# Shaping a minibinder against a CheB-type methylesterase domain

The binder covers a surface of loops and short helical stretches on the CheB-type methylesterase domain of the protein-glutamate methylesterase/protein-glutamine glutaminase from Hydrogenovibrio crunogenus. That surface includes a glycine-rich turn leading into a helix, two nonpolar patches and two arginines.

Target sequence: SKPSHKVIALGASTGGTEAIKEVLMRLPSTTPAIVITQHIPASFSLPFAQRMNSVSEMEVTQAEDRQPILAGHVYIAPGDKHLLVERTSSGYICRLNDGPPVNRHKPSVDVMFRTVVQSVGKNAVGVLLTGMGADGAKGMKELQEIGVPTIVQDEKTCVVWGMPGEAVKLGAADYVLPLGSIPEKILALIKK

Starting binder, 72 residues: MVLTYQATPEQQAEIEALARELGKDPAHDAIFLKDIPSSIHLLPDNRVVLEAFDDVEISLDEIIELMREAAQ

The two are predicted to dock like this:
């Protein structure tokens, strides 16, 4: 596999494991790398990644520290650490950070999104799905402000109109879409 | 899969108490069950959501019993 030029950053919480499944089921193995923060405890993050791997054409794993970010792969934050994206001379790598919870969560979507702003820049696509609370909304705004396309799940298809709703309130969403339309929009955006 | 239940006030109160026994803040935290890989979420308006990796048929009373067992 090759280092990923583009990175799709995706956050979710309540309802997110099913929403992430629906998205990943519809993406081909040629999709650029995806990094995911789902609010999930440590004992569940590996089984979640394994389940997603079984339903996806992409290779889905729980992220490891210093792991290269490769096209066709999905990296899921472990349930006890923040997932960060760091730029290196040869591409991007995952980093794991054992800092305190942010927005009451570890992993936190805002933490991941902020490192995507810093390290990936305009080569990112931001996605925020169903979830309780506001984690990820500010990070989505920061992504949008540097010209990154931003997608949020619409209210009708969300289990909880929290995180995506907060992003909409901030004016952070370029696209507000039903869950079933999000994979197609991701694919359209990465071709540009 | 996601299942949504409308809890009675008595069911909601018991679920909140069990969440606290499990060390969780029912207004902010999900409650994870290991025997059925799933999470339980308490929403405003007495809604309770079960988010499971696999399809499952389970009533809210059965969910409460699983939470009681986990709290032991």
């Amino acid at each position: 596999s090759k280092p990923s030029h583009k990175v799709i950053a995706l956050g979710a919480s309540t309802g997110g494991t099913e929403a992430i499944k629906e998205v990943l089921m519809r993406l081909p193995s040629t999709t650029p790398a995806i990094v995911i923060t789902q609010h999930i405890p440590a004992s569940f993050s590996l089984p979640f990644a394994q389940r997603m791997n079984s339903v996806s054409e992409m290779e889905v794993t729980q992220a490891e520290d210093r792991q290269p970010i490769l096209a066709g792969h999905v990296y899921i934050a472990p349930g006890d650490k923040h997932l960060l994206v760091e730029r290196t001379s040869s591409g991007y790598i995952c980093r794991l950070n054992d800092g305190p919870p942010v927005n009451r969560h570890k992993p936190s979507v805002d933490v991941m999104f902020r490192t995507v702003v810093q390290s990936v820049g305009k080569n990112a696509v931001g996605v925020l799905l169903t979830g309780m609370g506001a984690d990820g909304a500010k990070g989505m705004k920061e992504l949008q402000e540097i010209g990154v396309p931003t997608i949020v799940q619409d209210e009708k298809t969300c289990v909880v109109w929290g995180m995506p709703g907060e992003a909409v309130k901030l004016g952070a969403a370029d696209y507000v879409l039903p869950l079933g339309s999000i994979p197609e929009k991701i694919l359209a955006l990465i071709k540009k | 899969m996601v299942l949504t239940y409308q809890a009675t006030p008595e069911q909601q109160a018991e679920i909140e108490a069990l969440a606290r026994e499990l060390g969780k803040d029912p207004a902010h935290d999900a409650i994870f069950l290991k025997d059925i890989p799933s999470s339980i979420h308490l929403l405003p308006d007495n809604r309770v959501v079960l988010e499971a990796f696999d399809d499952v048929e389970i009533s809210l009373d059965e969910i409460i019993e699983l939470m009681r067992e986990a709290a032991q």

All structures and effects described here come from computation, and none from experiment. Each round applies substitutions to the baseline, meaning the best design so far.

## The glycine-rich turn and the Phe44 patch

Round 1 tries M1R/E51Y, and predicted affinity falls sharply. In the baseline, binder Glu51 hydrogen-bonds to the backbone of target Gly15, Gly16 and Thr17, and to the Thr17 side chain, while the backbone of binder Met1 bonds to target Glu18. A carboxylate suits the exposed amides at the start of a helix, and tyrosine probably cannot replace it. The variant has no reliable pose, however, so its contacts cannot be read.

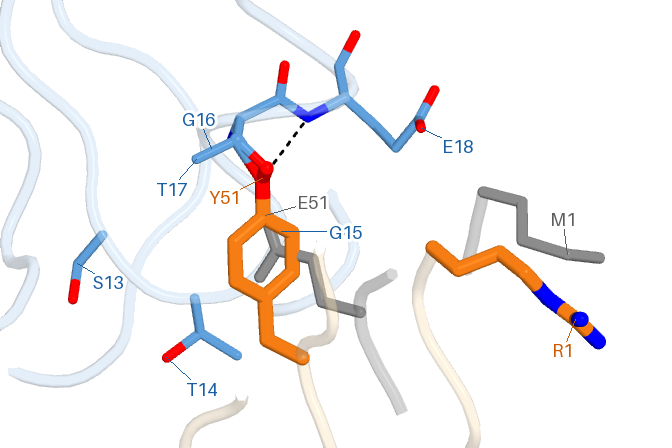
E51Y and M1R beside target Ser13 through Glu18, with old side chains in gray, new ones in orange and target residues in blue. Dashes in these pictures mark polar contacts in a single prediction; some don't hold up in repeat predictions, and the text doesn't count them.

With H28K/F32E in round 2, predicted affinity falls. Binder His28 rests against target Arg104, and lysine keeps that contact but brings like charges together. Binder Phe32 covers target Ile40, Pro41 and Phe44, of which glutamate retains only Pro41. The salt bridge from binder Asp54 to target Arg51 also goes. Either substitution could be responsible.

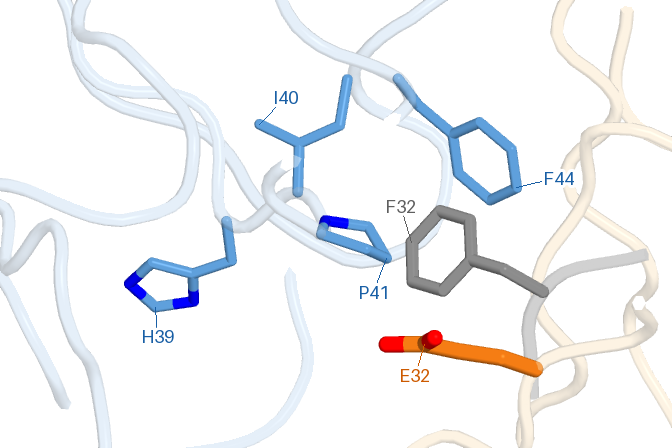
F32E beside target His39, Ile40, Pro41 and Phe44.

Round 3 tests F32E/F53L, and predicted affinity rises, making this the baseline. Binder Glu32 again keeps only target Pro41. In its loop, binder Leu53 gives up target Thr17 and Ile40, holds Phe44, Pro47 and Phe48, and reaches Arg51. Binder Arg47 also gains a hydrogen bond to the backbone of target Val159. Since F32E appears in both rounds, the contrast suggests that leucine fits better, that the earlier lysine is costly, or both.

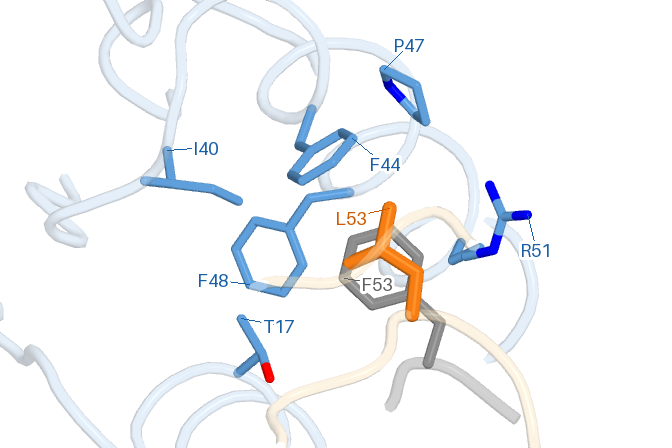
F53L among target Thr17, Ile40, Phe44, Pro47, Phe48 and Arg51.

L53E/D54Y, in round 4, brings a large fall in predicted affinity. Binder Glu53 still meets target Pro47 and makes a backbone hydrogen bond to Arg51, but leaves Phe44 and Phe48. Binder Tyr54 only grazes target Arg51, where aspartate forms a salt bridge. The likely costs are a charge on a nonpolar patch and a lost ion pair next to it.

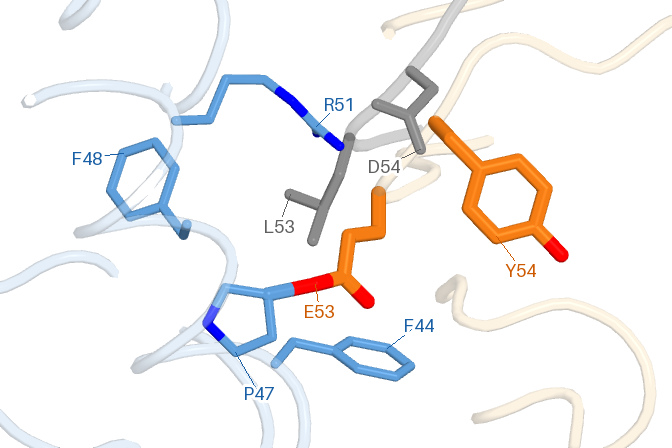
L53E and D54Y with target Phe44, Pro47, Phe48 and Arg51.

In round 5 the pair is V2N/E51N, and predicted affinity falls steeply. Binder Val2, on the first strand, lies against target Gly15, Glu18 and Val159 in the baseline, whereas the variant cannot be placed with confidence. Asparagine makes position 2 polar, and at position 51 it is shorter than glutamate and uncharged, so it plausibly cannot hold the turn.

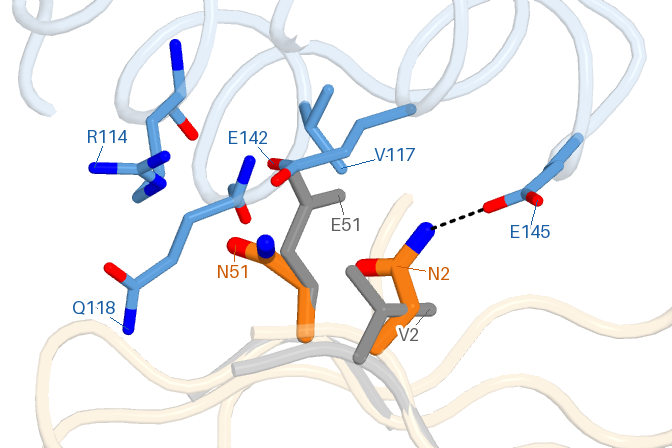
E51N and V2N, with the old binder laid onto the new pose, near target Arg114, Val117, Gln118, Glu142 and Glu145.

Round 6 introduces S39I/E51L, and predicted affinity falls far below the baseline. Binder Ser39 has little contact with target Phe44 to lose, but leucine at binder position 51 cannot make any of glutamate's side-chain hydrogen bonds. Again there is no trustworthy pose. Replacing Glu51 is the common thread in these unplaced variants, although it is never tested alone.

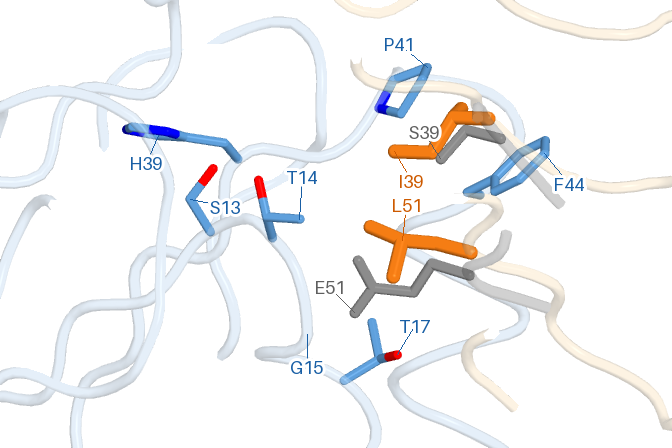
E51L and S39I near target Thr14, Gly15, Thr17, Pro41 and Phe44.

## The Arg104 loop and the binder's strands

A27G/H28Y leaves predicted affinity about level in round 7, so the baseline stays. Binder Tyr28 leans on target Arg104 as histidine does, and binder position 27 hardly reaches target Met132 with either residue. Elsewhere, gains such as a salt bridge from binder Asp55 to target Arg51 may offset lost packing by binder Val2 and Leu53.

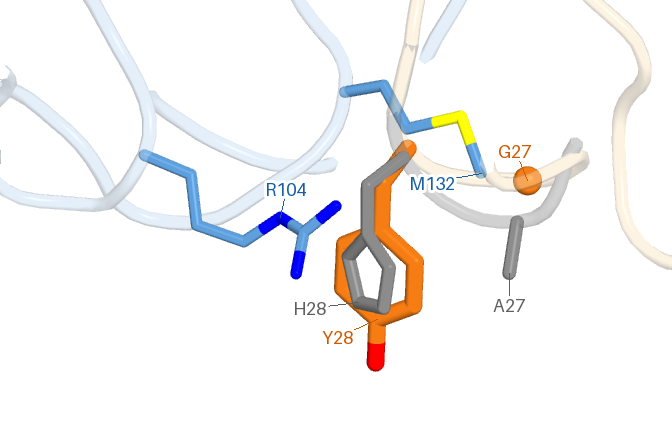
H28Y and A27G with target Arg104 and Met132.

For A27G/S39L in round 8, predicted affinity rises, and both substitutions are carried forward. On the second strand, binder Leu39 lies against target Pro41 and Phe44, where serine only brushes Phe44. Binder His28 gains contact with target His105, and binder Glu32 hydrogen-bonds to target Ser43. Binder Gly27 still contributes almost no contact, so the added nonpolar cover from leucine is the likelier explanation, though it is not isolated.

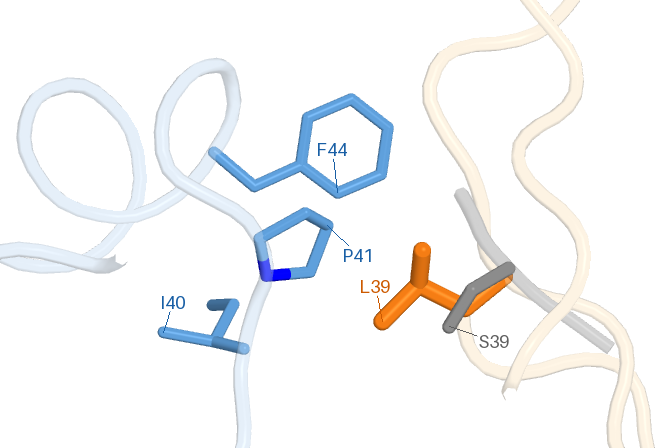
S39L beside target Ile40, Pro41 and Phe44.

Round 9 makes H28W/R47Y, and predicted affinity falls. Binder Trp28 stays on target Arg104 but loses histidine's packing and hydrogen bond with target His105. Binder Arg47 only skims target Val159 in this baseline, and tyrosine finds no lasting partner. Binder Leu43 also leaves target Met132, which suggests that the new rings disturb the wider fit.

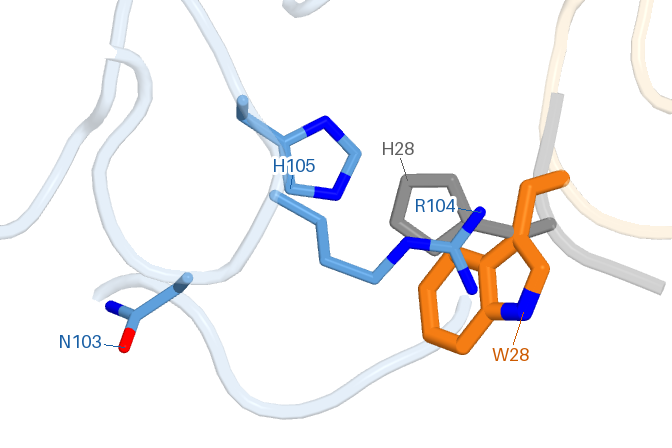
H28W next to target Asn103, Arg104 and His105.

Under L33Y/V49M, in round 10, predicted affinity falls. Binder Tyr33 loses leucine's faint contact with target Phe44, while binder Met49, on the third strand, meets target Val159 as valine does. The pose shifts: binder His28 moves from target Arg104 to His39 and Ile40, and binder Asp25 loses its salt bridge to that arginine. The larger side chains may be pushing the binder out of position.

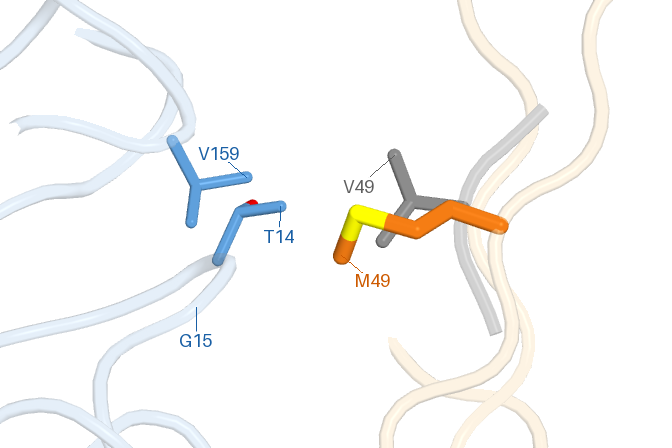
V49M with target Thr14, Gly15 and Val159.

Round 11 brings D25E/S38G, and predicted affinity rises slightly, enough to become the baseline. Binder Glu25 preserves aspartate's salt bridge to target Arg104, and binder position 38 remains at the fringe of target Phe44. Binder His28 gains a hydrogen bond to the Arg104 backbone. A longer acid or a more flexible loop might help the binder settle, but the two cannot be separated.

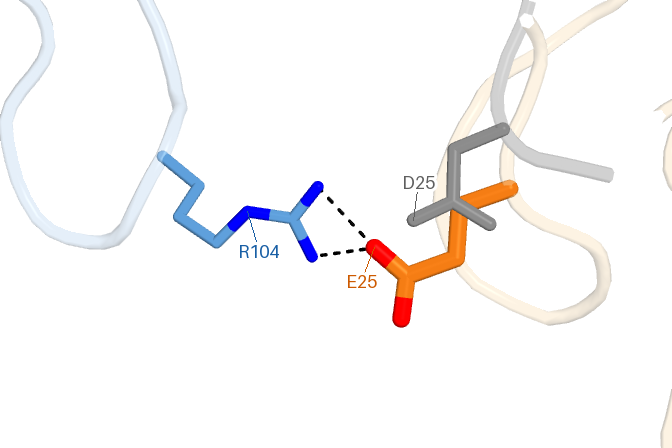
D25E beside target Arg104.

With H28R/L43I in round 12, predicted affinity is essentially unchanged, and neither substitution is kept. Binder Ile43 covers target Met132 and Val160 just as leucine does. Binder Arg28 lies against target Arg104 despite their like charges, while histidine's hydrogen bond and the salt bridge from binder Glu25 disappear. Binder Val49 gains contact with target Thr14, but the contacts do not readily explain the even result.

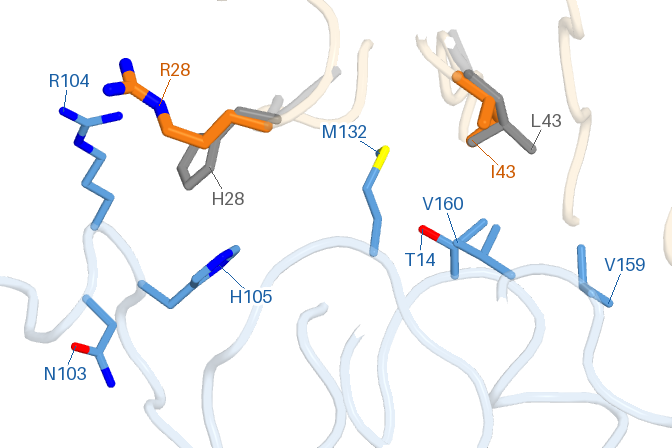
H28R and L43I with target Arg104, His105, Met132 and Val160.

## Around the rim of the site

Round 13 tries G38M/D54Q, and predicted affinity falls. Binder Met38 makes scarcely any contact with target Phe44, like the glycine it replaces. Binder Gln54 has no stable partner, whereas aspartate pairs with target Arg51. Losing that charge pair is the probable cost, and new packing of binder Pro37 on target Phe44 evidently does not compensate.

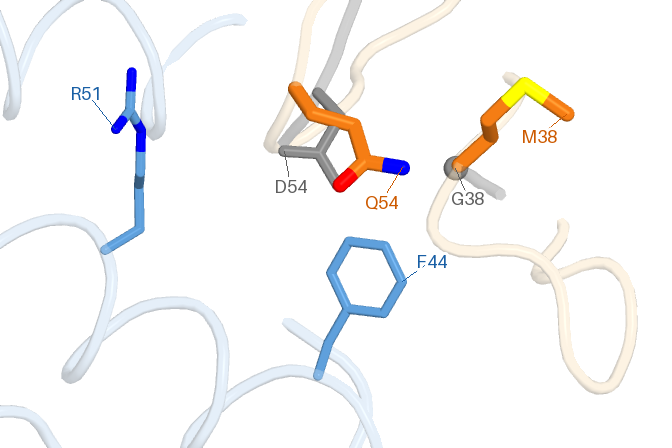
G38M and D54Q with target Phe44 and Arg51.

H28Q/L53M follows in round 14, with a fall in predicted affinity. Binder Gln28 hydrogen-bonds to target Arg104 but lacks histidine's packing against Arg104 and His105. Binder Met53 keeps target Phe48 and adds Thr17, Ile40 and Phe44, while giving up Pro47 and the backbone hydrogen bond to Arg51. Binder Asp29 also replaces Glu25 as the partner of target Arg104. Touching more residues, as methionine does here, need not make a better design.

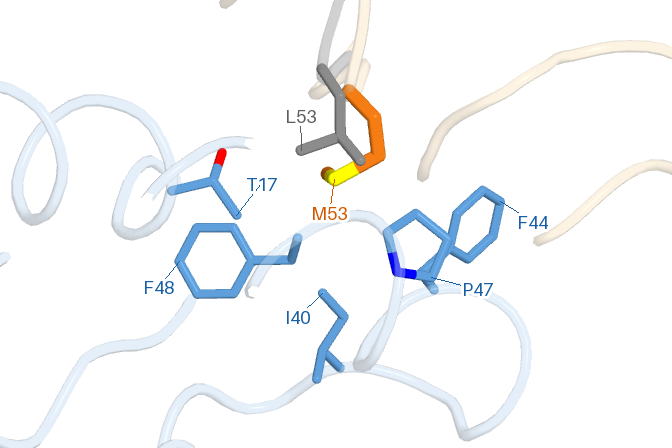
L53M among target Thr17, Ile40, Phe44, Pro47 and Phe48.

Round 16's predecessor, E25D/E32D in round 15, holds predicted affinity roughly steady, and the baseline is retained. Binder Asp25 still pairs with target Arg104. The shorter binder Asp32 withdraws from target Pro41 and Phe44 and loses the hydrogen bond to Ser43, which suggests that these contacts count for little.

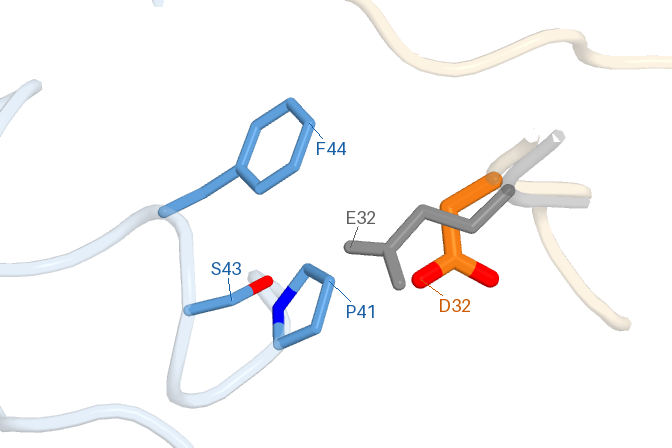
E32D beside target Pro41, Ser43 and Phe44.

In round 16, V2F/H41S makes predicted affinity fall. Binder Phe2 keeps valine's contact with target Val159 and adds Glu18, but binder Ser41 hardly reaches target Thr14, which histidine covers. Binder Arg47 loses its hydrogen bond to target Val159, and binder Glu51 its packing against target Thr17. A gap over Thr14, or crowding by the new ring, could be loosening the fit at the turn.

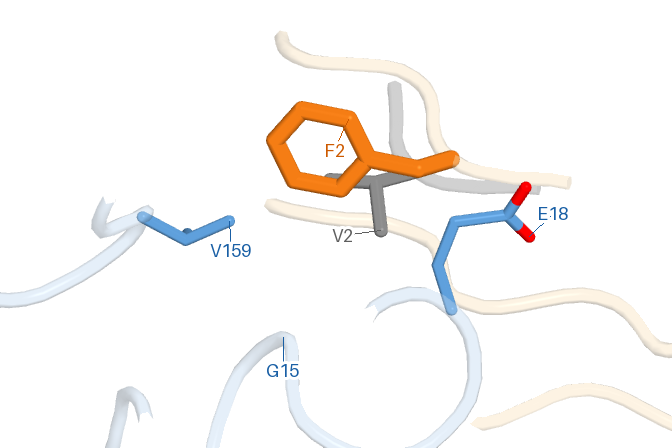
V2F near target Gly15, Glu18 and Val159.

## The whole interface

The best design is the one from round 11. It carries D25E/A27G/F32E/S38G/S39L/F53L, and its predicted affinity is far above that of the start, with a confidently modelled interface.

Final sequence: MVLTYQATPEQQAEIEALARELGKEPGHDAIELKDIPGLIHLLPDNRVVLEALDDVEISLDEIIELMREAAQ

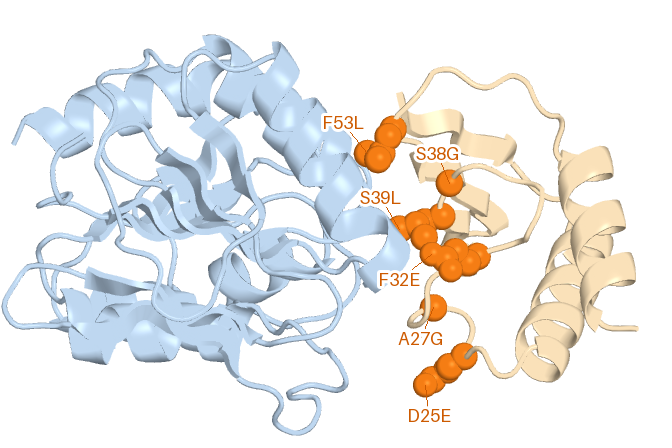
The final complex, with the target in pale blue, the binder in pale orange and side chains that differ from the start as orange spheres.

The predictions favor glutamate at binder position 51, facing the backbone of target Gly15 to Thr17. They favor leucines at binder positions 39 and 53, over target Pro41, Phe44, Pro47 and Phe48. The target's arginines are best met with acids: binder Asp54 for Arg51, and glutamate or aspartate at binder position 25 for Arg104.

Binder His28 suits target Arg104 and His105, though variants with tyrosine or arginine there come out about even. Binder Val2, Val49 and leucine or isoleucine at 43 cover the patch of target Met132, Val159 and Val160, and binder His41 covers target Thr14.

Because the substitutions come in pairs, the cautions are inferences. The predictions argue against replacing binder Glu51, putting a charge at position 53, removing the charge at 54, shrinking 41 or enlarging 2 and 49.